Engineer: A loop methionine sits amid the nanobody's site on our target, a bacterial thioredoxin-like fold domain-containing protein.

Target: MALFGKKKEEVKTEPTCACNGSTEVFEAEGCCGSAENTVTSIKVLGAGCKSCHEQYENAKKAVADLGLPVEVEYITDMEKVTAYGVMSMPALVVNEKVVSMGKVLKSAEVIKLFGKLGF

Starting nanobody: QVQLQESGGGLVQAGESLRLSCAASGGTSNIDYMGWFRQAPGKEREFVASIRVSYGTTYAMDFVKGRFTISRDNSKNTLYLQMNSLKPEDTAVYYCAAAVAYYYDDYPNYEIYWGQGTQVTVSS

Predicted complex (target, then binder):
Amino acid sequence: MALFGKKKEEVKTEPTCACNGSTEVFEAEGCCGSAENTVTSIKVLGAGCKSCHEQYENAKKAVADLGLPVEVEYITDMEKVTAYGVMSMPALVVNEKVVSMGKVLKSAEVIKLFGKLGF
Amino acid sequence: QVQLQESGGGLVQAGESLRLSCAASGGTSNIDYMGWFRQAPGKEREFVASIRVSYGTTYAMDFVKGRFTISRDNSKNTLYLQMNSLKPEDTAVYYCAAAVAYYYDDYPNYEIYWGQGTQVTVSS
Repeated sequence: MALFGKKKEEVKTEPTCACNGSTEVFEAEGCCGSAENTVTSIKVLGAGCKSCHEQYENAKKAVADLGLPVEVEYITDMEKVTAYGVMSMPALVVNEKVVSMGKVLKSAEVIKLFGKLGF
Repeated sequence: QVQLQESGGGLVQAGESLRLSCAASGGTSNIDYMGWFRQAPGKEREFVASIRVSYGTTYAMDFVKGRFTISRDNSKNTLYLQMNSLKPEDTAVYYCAAAVAYYYDDYPNYEIYWGQGTQVTVSS
């Protein structure tokens, strides 16, 4: 795990998403992902294990606590799971981007993550 | 940019073994996972096995468990897949993949990088 507060090595995502507006990628100034301020899908990927079910329940609680108008999908079809390129489960996918894998985020951690994604 | 180069593919007969290698280069410091996927002709890509780089813990699908072993040489940033007791149904293009973590504050956002693939053909 990288040190907190330290900027990572330059990531092509940052240059790609640091377009006009010169602020965080979540500022929606016509950057590479103009839809990143709008949640269109939230998915928990897992094989039905206890940890995967826990992640699903935690994600549902976070969505409910935030009042988001999006249902959390629980995906157990391994062909669909593999399509995301995840290499550990449970995994969390928001707007078709993998934002977590290989750990169970508590509902508060999911809420914090959604806030950083601009919800 | 992480670059992945697979090697070690080829034609073998059923029951034989083959070892795949994947050398990672470029911005490798944030690789959190490396793994192997495969795609047989006319089928969707499927996950085979992975390793979490910092912990060394491995995970493999049941259809290869006991036959395939994933490992990594930390000093060389090289991922291996040892494939034993090969069957014709293992015939596929095998892809190396790396999940690179980019942080937004306390949480990573992942990008998945793929190699070009190496062909494994198992004849009966």

Analyst: Every structure and binding verdict here comes from computation, not experiment. Numbering is sequential along each chain, with no antibody scheme. That methionine, target M87, meets binder Y33, F37, F47, S50, A97 and I112.

Engineer: Would M34E+R52H+P108V in the binder mature affinity?

Analyst: The old residues graze target M87, G102 and V99, respectively. Yes, predicted affinity improves, making this the incumbent. The pose shifts, H52 has no steady contact, and V108 brushes target V98 and V99. These faint contacts don't explain the gain.

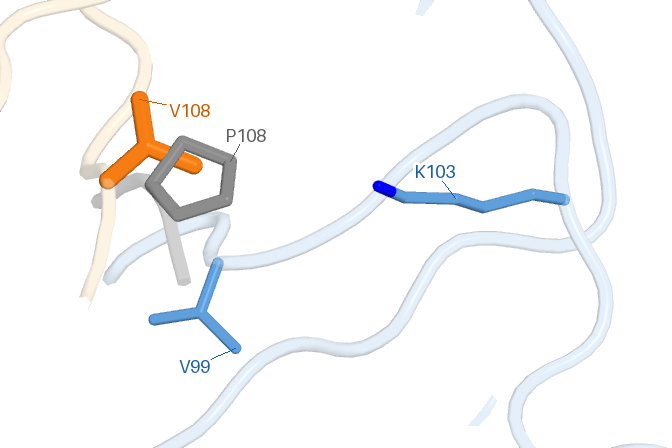
P108V is shown near target V99 and K103, with the old side chain gray, the new orange and target residues blue. Each close-up shows one of several predicted models, with close polar atoms joined by dashes; the text counts only contacts that most of the models share.

Engineer: How would a binder carrying A97Y fare?

Analyst: A97, in CDR3, rests against target M87. Likely far worse than the incumbent. No reliable pose emerges, suggesting there is no room for a ring.

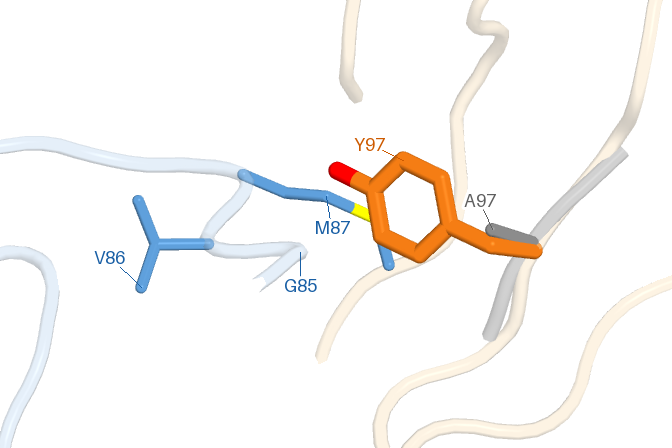
A97Y is overlaid on the earlier pose near target G85, V86 and M87.

Engineer: What happens to binding with Y59R?

Analyst: Y59, in CDR2, skims target M87 and S88. Predicted binding stays about level, so the incumbent remains. In a shifted pose, R59 meets target S88 and binder D105 forms a salt bridge with target K116, without evident benefit.

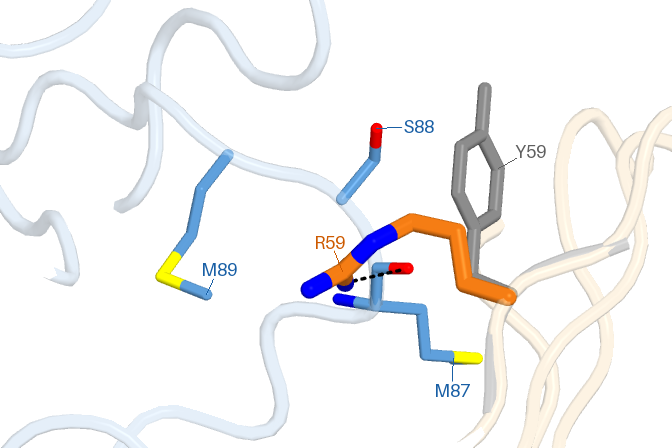
Y59R is shown in the new pose near target M87, S88 and M89.

Engineer: Does Y33H+S50L+A97L mature affinity?

Analyst: All three old residues contact target M87, with S50 hydrogen-bonding to its backbone. No, predicted affinity erodes sharply. No dependable pose forms. Leucine cannot make serine's side-chain bond and may crowd the methionine, but no change is isolated.

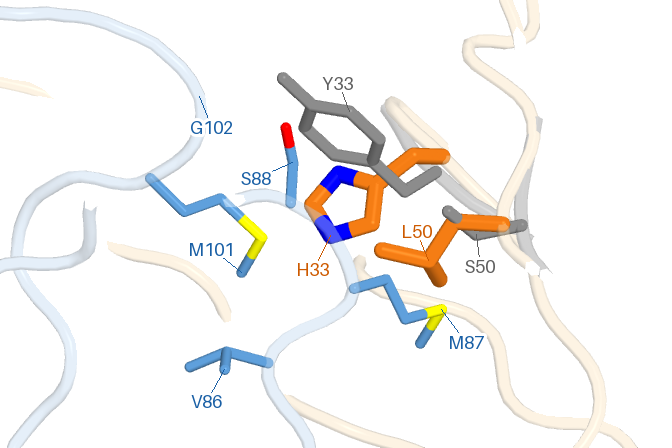
Y33H and S50L are overlaid on the earlier pose near target M87, S88 and M101.

Engineer: How would Y33R+A97V+Y110R compare?

Analyst: Y33 and A97 touch target M87, while Y110 lies against target V98, S100 and M101. Likely far worse, with no trustworthy pose. Two charges replacing aromatic rings may suit this largely nonpolar surface poorly.

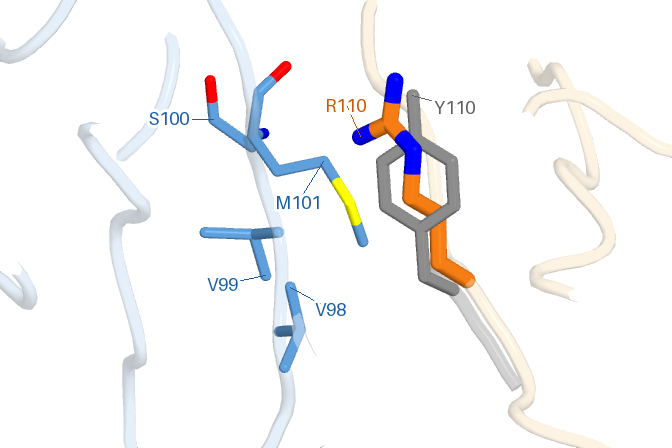
Y110R is overlaid on the earlier pose along target V98 to M101.

Engineer: Suppose Y104V+D105T+N109D goes in. What happens?

Analyst: In CDR3, Y104 has no steady partner, D105 grazes target G5, and N109 skims target K97 to V99. Predicted binding decreases. The pose moves, T105 brushes target K116 and D109 meets target K97, which doesn't explain the loss.

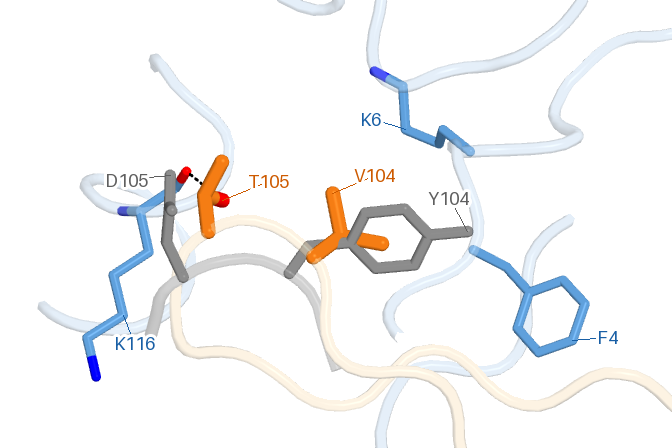
D105T and Y104V are shown in the new pose near target F4, K6 and K116.

Engineer: Is Y110K an affinity-maturing change?

Analyst: Besides its ring contacts, Y110 shares a backbone hydrogen bond with target V98. No, modelled affinity falls steeply. That bond survives, but contact with target S100 goes, and the shifted binder loses contacts with target L117, K97 and G85 despite gaining a salt bridge to K116. Lysine probably cannot replace the ring's broad face.

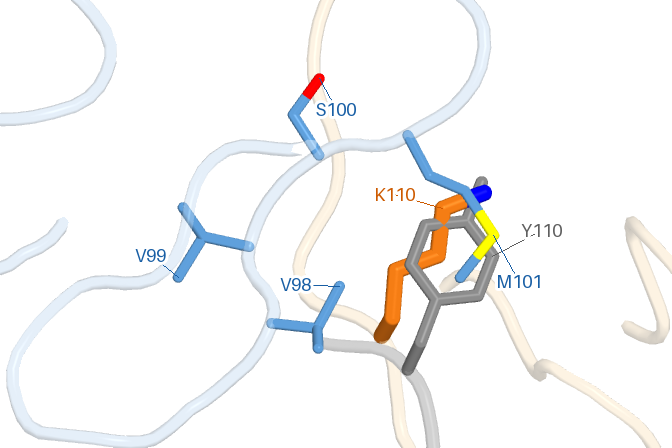
Y110K is shown along target V98 to M101.

Engineer: Were the binder to carry G35S+D105G+Y110W, how would it fare?

Analyst: G35 and D105 graze target M87 and G5, respectively, and Y110 covers the target's V98 strand. Likely far worse, without a settled pose. Added bulk at binder position 35 or 110 could be responsible.

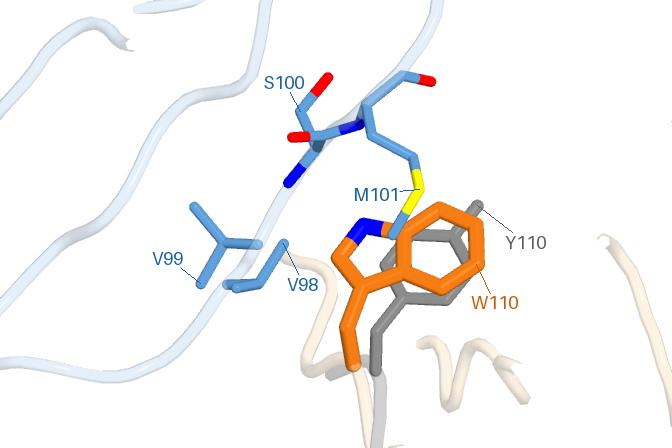
Y110W is overlaid on the earlier pose along target V98 to M101.

Engineer: What does Y33N+Y59N+Y107D do to binding?

Analyst: Y33 contacts target M87, S88 and M101, Y59 skims the first two, and Y107 leans on target L117. Predicted binding drops greatly. The asparagines hydrogen-bond to target S88, M101 and M89, and D107 pairs with target K97. But the pose shifts and binder F47 and S50 lose their packing against target M87, which the polar gains apparently cannot repay.

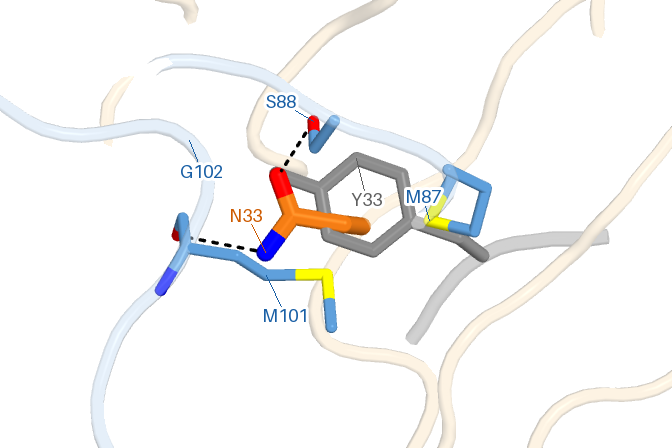
Y33N is shown near target M87, S88 and M101.

Engineer: Would N109V count as maturing affinity?

Analyst: N109 only brushes target K97, V98 and V99. Yes, predicted affinity rises, and this becomes the incumbent. V109 settles against target K97 in a shifted pose, although binder E111 loses its salt bridge there and binder A97 loosens from target M87. Valine may suit the lysine's hydrocarbon stem. Aspartate also reaches that lysine, but its losing round includes other changes.

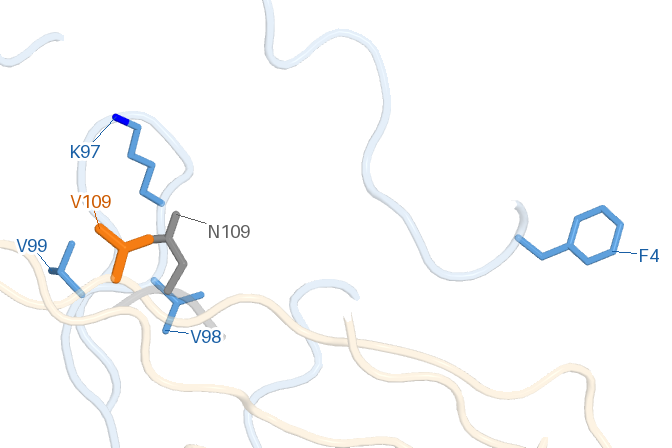
N109V is shown near target K97, V98 and V99.

Engineer: How would S50T+Y107W+Y113W fare?

Analyst: S50 bonds to target M87, Y107 contacts target L113, K116 and L117, and Y113 has no steady partner. Likely far worse than the incumbent. W107 keeps those helix contacts, but T50 lacks the hydrogen bond and binder I112 leaves target M87. Disturbance around the methionine is a plausible cause.

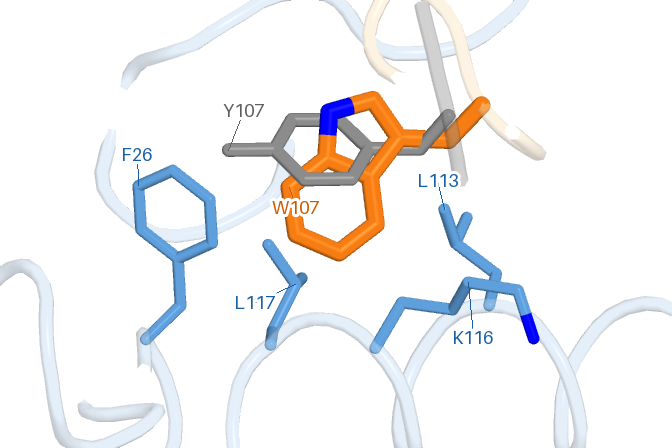
Y107W is shown in the new pose near target L113, K116 and L117.

Engineer: What happens with Y102T+D105G+I112P?

Analyst: Of these CDR3 residues, only I112 has steady contacts, with target G85 and M87. Predicted binding increases, and all three changes carry forward. P112 keeps only the G85 contact, while T102 and G105 make none. Proline might stiffen the loop usefully, but the credit cannot be divided.

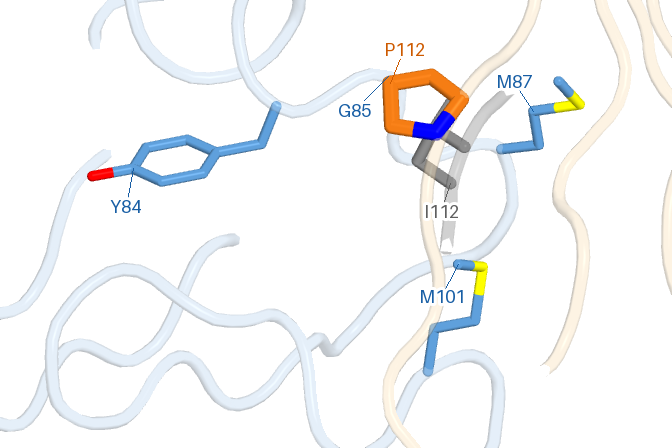
I112P is shown near target Y84, G85 and M87.

Engineer: Does S50W mature affinity?

Analyst: S50, in CDR2, nestles against target M87 and bonds to its backbone. No, predicted affinity erodes severely, and no credible pose remains. Tryptophan is probably too large for this spot.

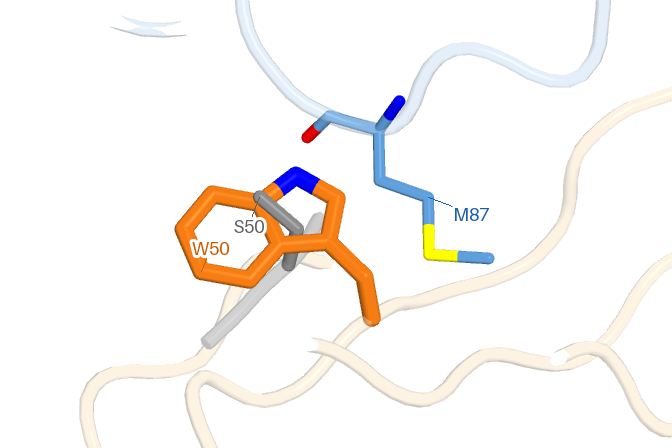
S50W is shown beside target M87.

Engineer: How would N30S compare?

Analyst: N30, in CDR1, has no lasting target contact. Likely on par with the incumbent, which stays. Serine makes none either, so the position seems peripheral.

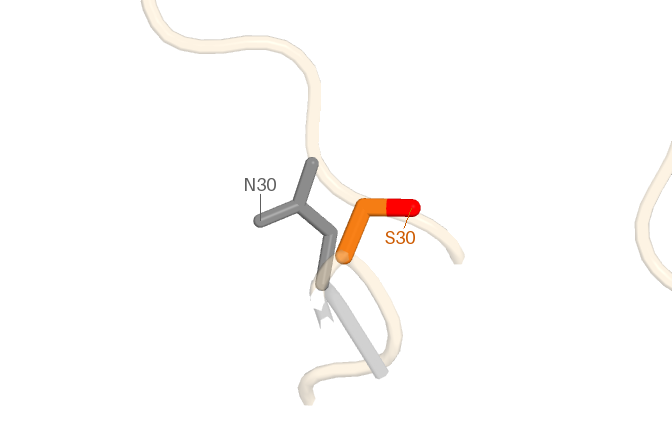
N30S is shown with no target residue close enough to draw.

Engineer: And binding with Y110E?

Analyst: Y110 still lies against target V98, S100 and M101. Binding is expected to decrease sharply. The pose shifts, binder A97 regains target M87, and binder D106 forms a salt bridge with target K116. As with lysine, the backbone bond persists while the S100 contact goes, suggesting that neither charge substitutes for the ring.

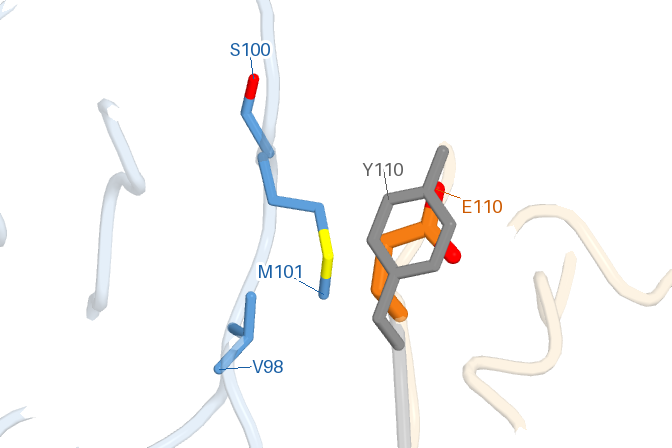
Y110E is shown near target V98, S100 and M101.

Engineer: Is S50D+D106E+Y107R affinity-maturing?

Analyst: S50 bonds to target M87, D106 touches target K116, and Y107 meets target K116 and L117. No, predicted affinity falls heavily, with no reliable pose. Burying an acid beside methionine, or putting arginine near lysine, could each be costly.

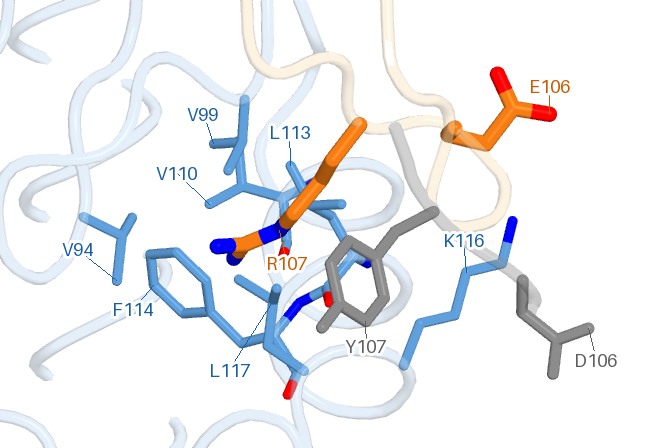
Y107R and D106E are overlaid on the earlier pose near target L113, K116 and L117.

Engineer: How would the binder fare with S50T+A97I+Y110W?

Analyst: S50 bonds to target M87, A97 grazes it, and Y110 lines the target strand. Likely far worse. I97 contacts target G85 and M87, and W110 adds target V99 to tyrosine's contacts. Yet T50 again lacks the hydrogen bond, and binder F37 loses target M87. The extra bulk may spoil the fit around the methionine.

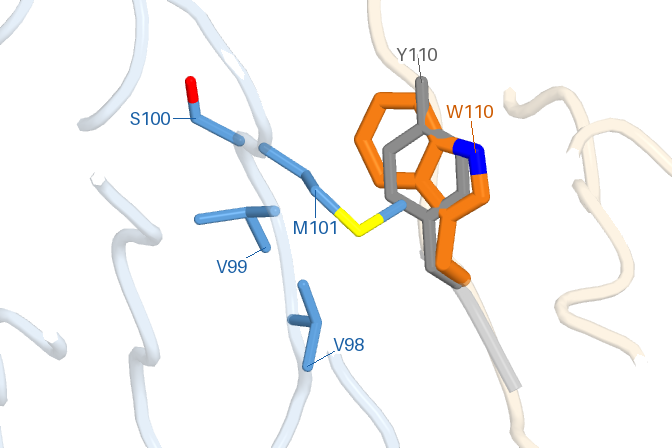
Y110W is shown along target V98 to M101.

Engineer: Which design comes out best?

Analyst: The one carrying M34E+R52H+Y102T+D105G+P108V+N109V+I112P. It is predicted to bind far better than the start, with a confidently modelled interface.

Final nanobody: QVQLQESGGGLVQAGESLRLSCAASGGTSNIDYEGWFRQAPGKEREFVASIHVSYGTTYAMDFVKGRFTISRDNSKNTLYLQMNSLKPEDTAVYYCAAAVATYYGDYVVYEPYWGQGTQVTVSS

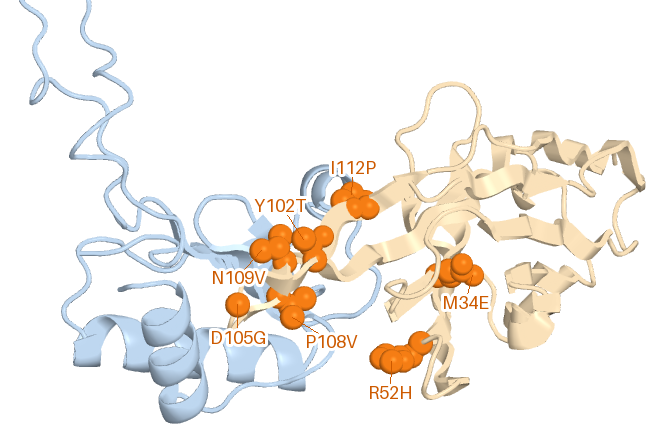
The final complex shows the target pale blue, the binder pale orange and the changed side chains as orange spheres.

Engineer: What does this target want from a binder?

Analyst: The predictions favor surrounding target M87 with the aromatic binder residues Y33, F37 and F47, plus a small S50 that bonds to its backbone, while binder position 97 stays small. Along the target strand, they favor binder Y110 against V98, S100 and M101, and a nonpolar binder V109 against K97. At the edges, binder D106 and Y107 meet the target helix around K116, and binder P112 and W114 cover target G85.

They disfavor bulk at binder positions 50 and 97, and charge at 110. Replacing binder Y33 or Y107 also looks risky, though that evidence comes only from combined changes. New hydrogen bonds and salt bridges appear to be a poor trade for packing around the methionine and along the strand.